# Editing a minibinder against Saponaria officinalis glutathione transferase

The target was glutathione transferase from Saponaria officinalis.

Target sequence: MTKWRCANCGDCLYQPFGQVPAFEDDDISLFESRAICRYISEKHANQGNIKLYGTNPLEKASIDQWLEAESQSFNPPTSALVFQLAFAPRMKIKQDEALIKQSKAKLAKVLDVYENRLGDSRYLAGDDFSLADLSHLPNSQYLMDDSEIEELFMSRGNVGRWWGEISSRESWKTVVEMQRTP

Starting binder sequence: METVEDLYREMIEEIEEEKREIRERLGGEEAEVEEEMVRHRYMTPGVIMLLDNLPEDPDFLKR

This is the structural model for those sequences.
């Protein structure tokens, strides 16, 4: 049995909503990428970056807070923008211009909150790179091809600095390279 | 003992299987877009596994 499960299978026993990724090991079956990432970070901490999910309850609470902010506030507008700007035209689906405009406005408000926070903190959840920062990478990378969205990030001094730091990590560059390799 | 590297290889195998299933249904640009969407969903777990599997160079973790 593989540890990762297909989303396109209507009979997938480990993903009740039919979405990827789903994960299973000998002890657990999980869905939702953020939950899977927490589990892997804890279980395999001794094989990599031990600070991804923090080292004490206060750090974990901060990371969880910003992961929820990403999931509830950042992800919805950026997911809509990724689909509308990167995928819909190539699928010959008509772009929803009202949704694009609304989603850019929502993203701008989220980035205003981040700008204030990142004035007091090197990363969203504290002094160290964590899952809270990491969760922003996939959608943001896609959106940097749009000049207006790039300007939303880069016109904000603290957000721009933060993006430069997290997107330049070697691990992320490797993942981006693999995304581009057939 | 299962390693993060093993988990990463298994993830790549699953992605390749999903791509094969897409190619059985679709062709051309439509298949390429759907394959890209599949890869996009795995990017976050991919980063974690590569970070956990990086060399012991202490400066690497600062990037």
């Amino acid at each position: 049995m593989t540890k990762w499960r297909c989303a396109n299978c209507g009979d997938c026993l480990y993903q009740p909503f039919g979405q990827v990724p789903a994960f299973e090991d000998d002890d657990i079956s999980l869905f939702e990428s953020r939950a899977i990432c927490r589990y892997i970070s804890e279980k395999h901490a001794n094989q990599g970056n031990i600070k991804l999910y923090g080292t004490n309850p206060l750090e974990k609470a901060s990371i969880d807070q910003w992961l929820e902010a990403e999931s509830q506030s950042f992800n919805p507008p950026t997911s809509a923008l990724v689909f509308q700007l990167a995928f819909a035209p190539r699928m010959k689906i008509k772009q929803d211009e009202a949704l694009i405009k609304q989603s850019k406005a929502k993203l701008a408000k989220v980035l205003d909150v981040y700008e204030n926070r990142l004035g007091d903190s090197r990363y969203l959840a504290g002094d160290d790179f964590s899952l809270a920062d990491l969760s922003h990478l996939p959608n943001s990378q896609y959106l940097m091809d749009d000049s207006e969205i790039e300007e939303l990030f880069m016109s904000r001094g603290n957000v721009g600095r933060w993006w430069g730091e997290i997107s330049s990590r070697e691990s992320w560059k490797t993942v981006v390279e693999m995304q581009r390799t057939p | 003992m299962e390693t993060v590297e093993d988990l990463y290889r298994e993830m790549i195998e699953e992605i390749e299987e999903e791509k094969r299933e897409i190619r059985e249904r679709l062709g051309g640009e439509e298949a390429e877009v759907e394959e890209e969407m599949v890869r996009h969903r795995y990017m976050t777990p991919g980063v974690i596994m590569l970070l956990d599997n990086l060399p012991e160079d202490p400066d690497f973790l600062k990037r």

All structures and outcomes here were computed with a structural model, so they are plausible predictions that no measurement has confirmed.

## Round 1: E29D, L51A, F60Y

The starting binder was the first template, the design on which edits were made and against which they were judged. It received E29D, L51A and F60Y. In its second helix, E29 formed a salt bridge with target R90, and L51 rested on target L52 and S171. Loop residue F60 had no lasting contact.

Predicted affinity was essentially unchanged, and the template was kept. The shorter D29 lost the salt bridge, and A51 retained only target S171, suggesting that neither lost contact was essential.

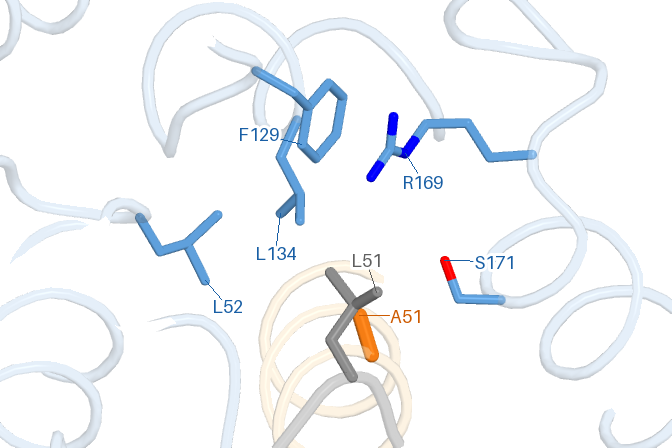
L51A near target L52, F129 and S171, with the old side chain gray, the new one orange and target residues blue. Dashes in these pictures mark polar contacts in a single prediction; the text counts only contacts that most of the models share.

## Round 2: E14F, I48Y

E14F replaced a first-helix glutamate that lay against target W4, R5 and C6 and hydrogen-bonded to the C6 backbone. I48Y replaced a second-helix isoleucine nestled among target C37, L52, L131 and L134.

The variant came out level in the prediction and was set aside. F14 kept the same neighbours without the hydrogen bond, while Y48 met target L134, L137, P138, W172 and V175. The ring apparently traded one hydrophobic patch for another.

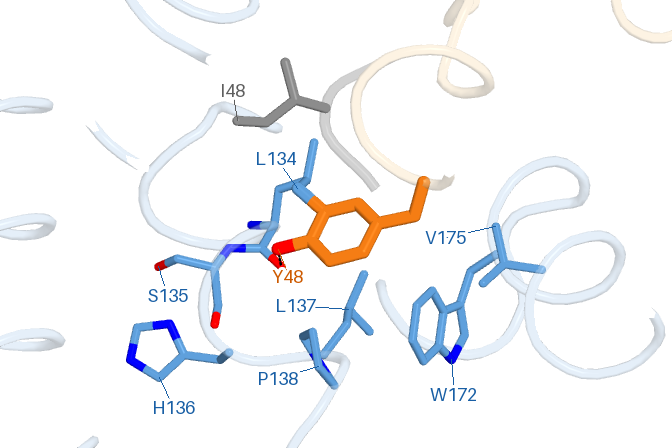
I48Y with target L134, L137, P138, W172 and V175, the old binder overlaid on the new pose.

## Round 3: E2Q, E14D, E29L

E2Q altered a loop residue that grazed target H44 and Q47. E14D shortened the side chain bonded to the target's C6 backbone, and E29L removed the partner of target R90.

Predicted affinity decreased, so the template stood. The model could not place the variant reliably. Aspartate may have been too short to cover target W4, but no contacts were available to support that explanation.

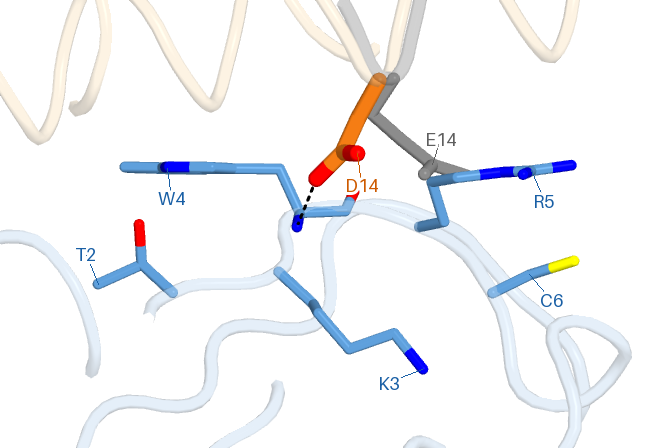
E14D beside target W4, R5 and C6.

## Round 4: E21R, R39F, P55D

E21R changed a first-helix residue that only brushed target C6. In the second helix, R39F replaced an arginine that lay on target Q179 and bonded to its backbone, while P55D changed a residue with no steady partner.

This variant came out ahead in the prediction and became the template. F39 spread across target V175, M178 and Q179, whereas R21 and D55 gained no firm contacts. An aromatic ring covering nonpolar valine and methionine was the likeliest benefit, although removing a helical proline may also have helped.

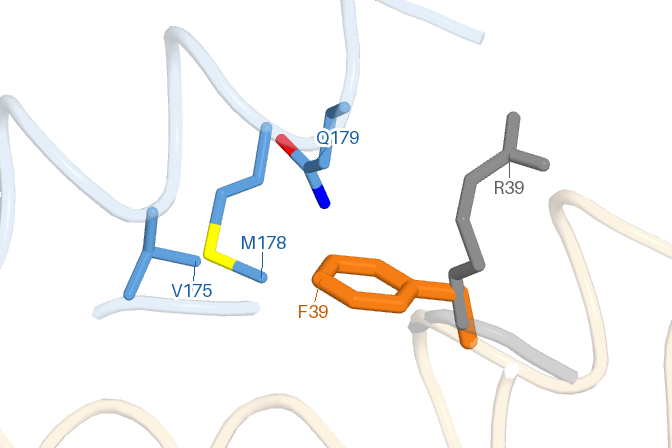
R39F with target V175, M178 and Q179.

## Round 5: E2T, D52A

The edits were E2T and D52A. In the new template, binder E2 hydrogen-bonded to target T2. D52, in the second helix, bonded to target N49 and S171 and paired with the charge of R169.

By the score the variant was neither superior nor inferior, and it was not adopted. The threonine still touched target T2, while A52 only skimmed target G48 and N49. New hydrogen bonds from binder E10 and Y42 may have offset the losses.

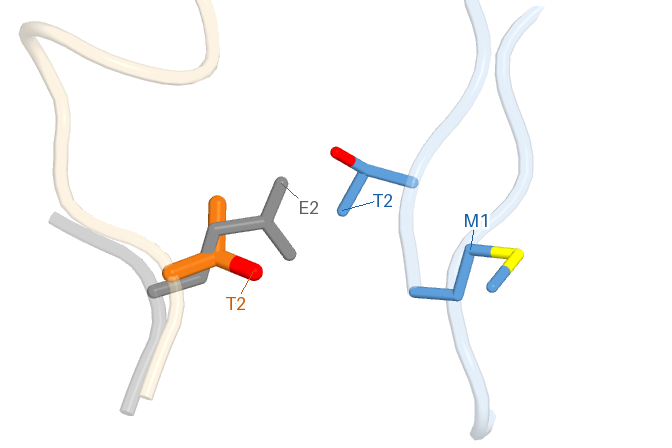
The binder's E2T edit beside target M1 and T2.

## Round 6: R21K, I48F, L51F

R21K, at a position hardly reaching target C6, accompanied I48F and L51F. In this template, I48 sat against target L134, L137, P138, W172 and V175, and L51 against target S171 and T174.

Predicted affinity decreased sharply, and the edits were dropped. No dependable binding arrangement emerged. Two rings a helical turn apart may have crowded the interface, since a ring at binder position 48 had been tolerated in round 2.

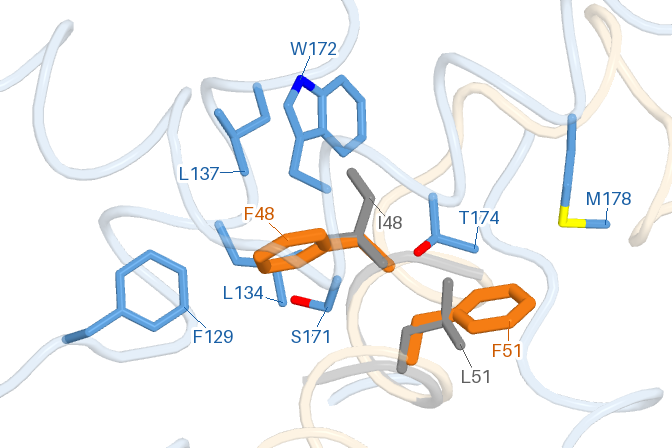
I48F and L51F among target F129, L134, L137, S171 and W172.

## Round 7: E2D, E36D, Y42D

E2D, E36D and Y42D each introduced aspartate. E2 had bonded to target T2. In the second helix, E36 lay on target F87, formed a salt bridge with R90 and hydrogen-bonded to Y142, while binder Y42 covered target V20 and P21 and bonded to the R5 backbone.

The variant fell far behind in the prediction and was discarded. Its position on the target was uncertain. Shortening E36 could have put its polar partners out of reach, and D42 would have offered charge to a nonpolar surface.

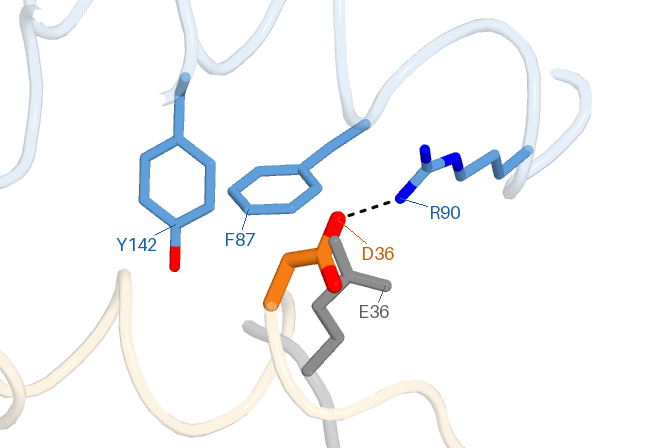
E36D with target F87, R90 and Y142.

## Round 8: T3N, L7Q, M37I

T3N changed a loop residue in light contact with target H44 and Q47. L7Q replaced a first-helix leucine resting on target T2 and H44, and M37I a second-helix methionine against target F83 and F87.

The result was greatly inferior by the score, leaving the template in place. The model found no convincing complex. Polar glutamine may have suited the leucine's site poorly, or branched isoleucine may have lacked methionine's reach toward the aromatic rings.

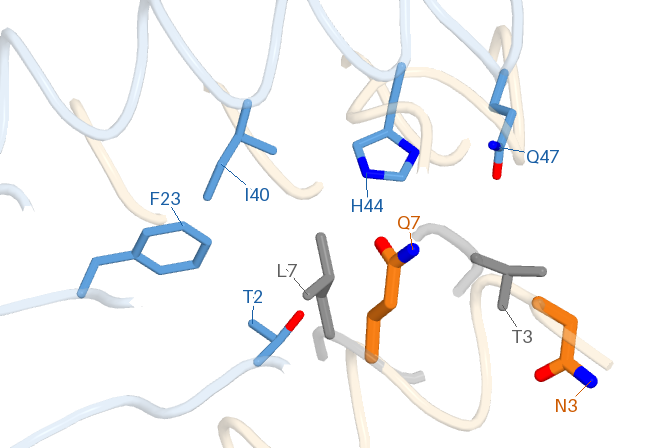
L7Q and T3N near target T2, F23, H44 and Q47.

## Round 9: L7M, R41N, L51I

This round combined L7M, R41N and L51I. L7 touched target T2 and H44, and L51 touched target S171 and T174. R41, in the second helix, lay along target Q19 and V20 and hydrogen-bonded to Q19.

A large decrease in predicted affinity followed, and none of the edits was kept. Without a trustworthy structure, the cause remained open. Asparagine lacks arginine's length and charge, and both leucine replacements altered shape despite staying hydrophobic.

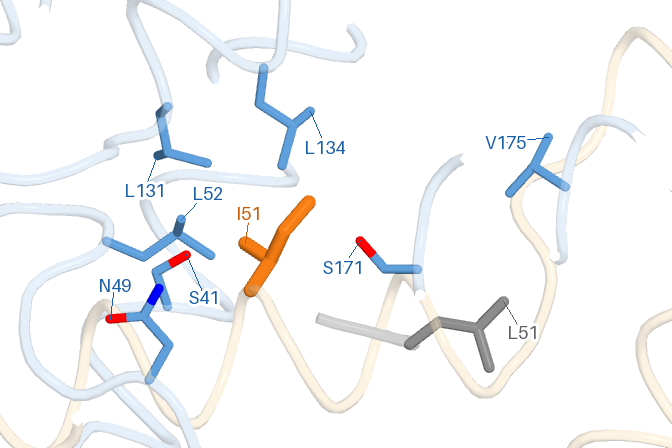
L51I with target N49, L52, L134 and S171.

## Round 10: P45Y, G46L

P45Y and G46L enlarged neighbouring residues in the second helix. P45 had touched target S33, and G46 had scarcely reached target C37.

Predicted affinity increased, and both edits entered the template. Y45 fitted among target W4, P21, S33, I36 and C37, while L46 met target V175 and M178. The larger side chains probably filled unused space on either side of the helix. Proline and glycine also tend to destabilize helices, so either replacement could have helped through the backbone too.

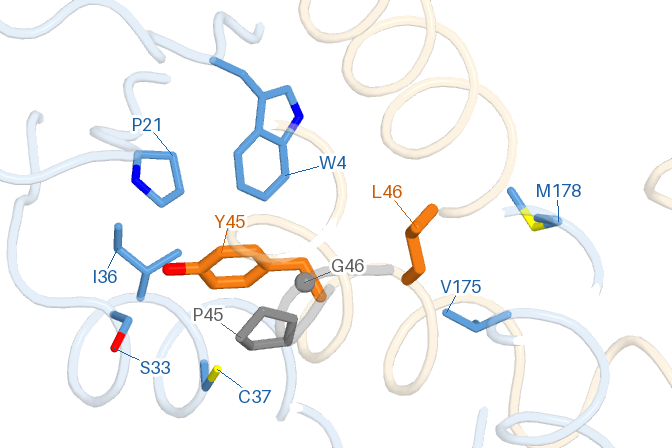
P45Y and G46L with target W4, P21, S33, I36, C37, V175 and M178.

## Round 11: L7I, E14L, E34P

L7I changed a leucine now lying against target T2, F23 and H44, with a backbone hydrogen bond to W4. E14L removed a glutamate touching target W4 and bonded to the C6 backbone. E34P replaced a second-helix residue that grazed target M91.

The variant came out far behind in the prediction and was abandoned. It had no well-defined placement. Proline may have disrupted the main binding helix, though the other edits could not be excluded as causes.

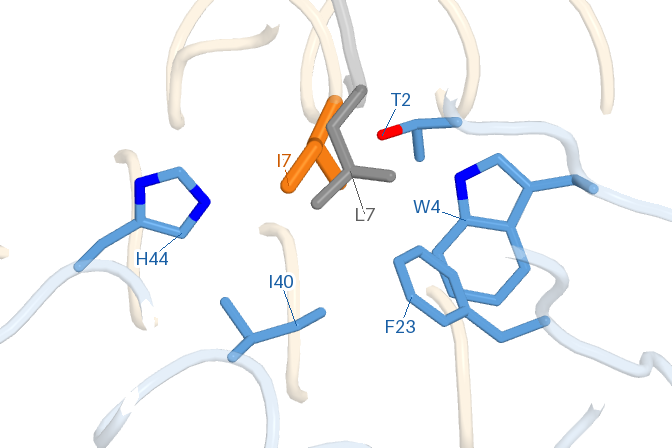
L7I among target T2, W4, F23, I40 and H44.

## Round 12: E18T, H40F, I48L

E18T altered a first-helix contact with target C6. H40F replaced a second-helix histidine that lay against target P138, N139 and Y142 and hydrogen-bonded to N139. I48L changed a residue once more seated among target C37, L52, L131 and L134.

Predicted affinity held about steady, and the template was retained. T18 still reached target C6, and L48 met target C37, I40 and L134. F40 lost the hydrogen bond but added target V82. These looked like roughly even exchanges.

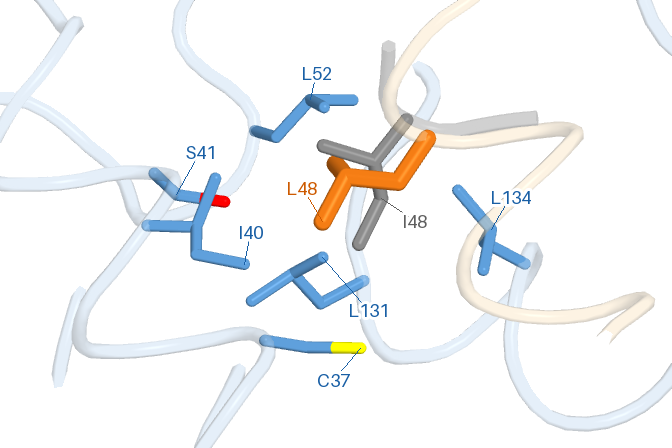
I48L with target C37, I40, L52, L131 and L134.

## Round 13: M11S, Y45R, I48K

M11S shortened a first-helix residue resting on target W4. Y45R replaced the ring among target W4, P21, S33, I36 and C37, and I48K replaced the isoleucine beside target C37, L52, L131 and L134.

By the score this design was far inferior, and it went no further. The model could not settle on a bound structure. Burying positive charges in largely nonpolar sites was a likely cost, as was uncovering the target's tryptophan.

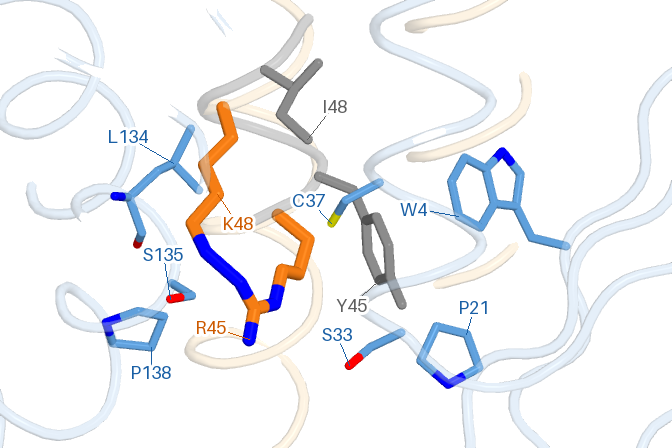
I48K and Y45R near target W4, P21, C37 and L134.

## Round 14: K19A, F39R, D52L

K19A changed a first-helix residue with no stable contact. F39R restored arginine where phenylalanine covered target V175, M178 and Q179. D52L removed an aspartate lying on target G48 and N49 and bonded to the N49 backbone.

The template came out ahead in the prediction and was kept. R39 hydrogen-bonded to target Q179 but left V175 and M178, and the new leucine made only glancing contacts. This was consistent with a preference for nonpolar coverage at binder position 39, without isolating it.

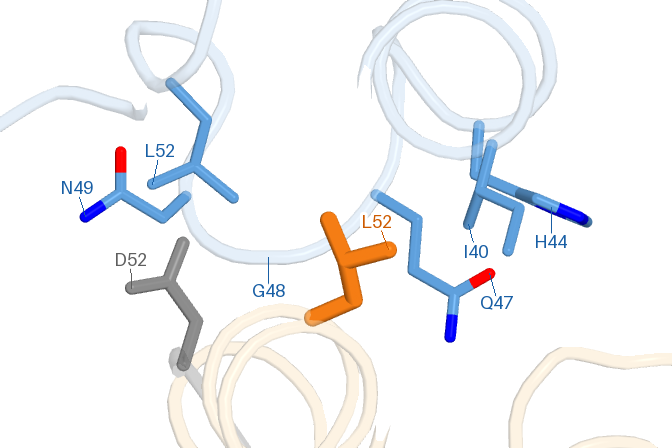
The binder's D52L edit near target I40, H44, G48 and N49, the old binder overlaid on the new pose.

## Round 15: M11F, H40F, K62R

M11F changed the methionine on target W4, and H40F the histidine against target P138, N139 and Y142. K62R affected a loop residue without a regular target partner.

Predicted affinity decreased, and the template stayed. F11 still touched target W4, F40 repeated its round 12 contacts, and R62 remained unengaged. The contacts did not clearly explain the decline. Because H40F had been tolerated earlier, the rigid ring at binder position 11 was a reasonable suspect.

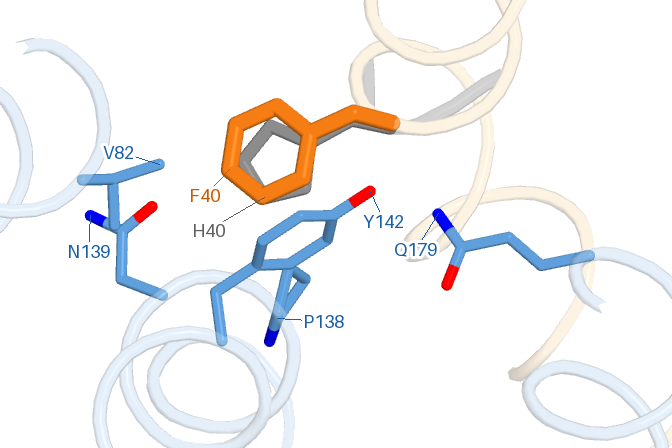
H40F with target V82, P138, N139 and Y142.

## Round 16: F39R, Y45S, D52L

F39R and D52L again replaced the residues on target V175, M178 and Q179 and on target G48 and N49, respectively. Y45S also removed the ring spanning target W4, P21, S33, I36 and C37.

The variant was inferior by the score and was not carried forward. R39 engaged only target Q179, S45 only target W4, and the new leucine target I40. Lost aromatic packing was a plausible cause, but round 14 had declined with Y45 intact, so the serine's share was unclear.

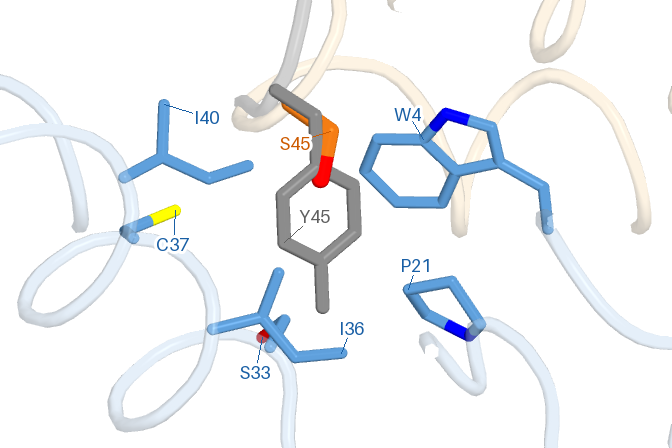
Y45S among target W4, P21, S33, I36 and C37.

## Round 17: H40F, T44R, L51E

H40F, T44R and L51E all lay in the second helix. H40 had contacted target P138, N139 and Y142, T44 only target L134, and L51 target L52 and S171.

Predicted affinity increased, making this variant the template. R44 formed a salt bridge with target E70, bonded to the S135 backbone and lay along L134, S135 and P138, despite the nearby like charge of target R34. E51 paired with target R169, hydrogen-bonded to N49 and S171, and touched L52 and F129. F40 covered target V82, P138 and Y142. Earlier variants containing H40F had not improved, so the new charge pairs were the likelier source of the gain, though neither was tested alone.

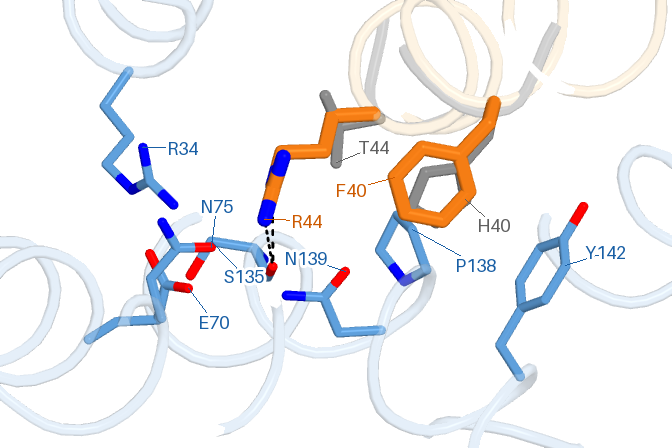
T44R and H40F with target R34, E70, S135, P138 and Y142.

## The resulting design and the target's preferences

The round 17 design was the best overall and came out far ahead of the start in the prediction, with a confidently modelled interface. It carried E21R, R39F, H40F, T44R, P45Y, G46L, L51E and P55D.

Final binder sequence: METVEDLYREMIEEIEEEKRRIRERLGGEEAEVEEEMVFFRYMRYLVIMLEDNLDEDPDFLKR

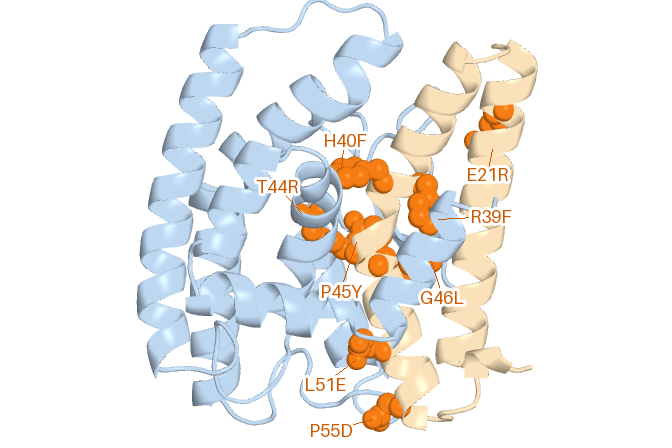
The final complex, with the target pale blue, the binder pale orange and side chains that differ from the start as orange spheres.

The predictions favored an interface carried mainly by the binder's second helix, although grouped edits left individual contributions uncertain. They favored an aromatic residue at binder position 39 and leucine at 46 near target V175 and M178, and tyrosine at 45 between target W4, P21 and C37. Binder position 48 suited an uncharged, hydrophobic side chain near target L134, alongside the binder's unedited M43 and V47. Position 40 accepted histidine or phenylalanine.

Charge was favored where the target offered a partner: binder R44 with target E70, and binder E51 with target R169. Binder E36, paired with target R90, also seemed worth preserving, as did binder L7, M11 and Y42 around target W4. Every variant that replaced L7 fell far behind in the prediction.

The predictions argued against charges at binder positions 42, 45 and 48, arginine at 39, simultaneous rings at 48 and 51, and proline within the second helix. Added hydrophobicity alone was not enough: the favored designs covered the target's nonpolar patches and met its charged residues with side chains long enough to reach them.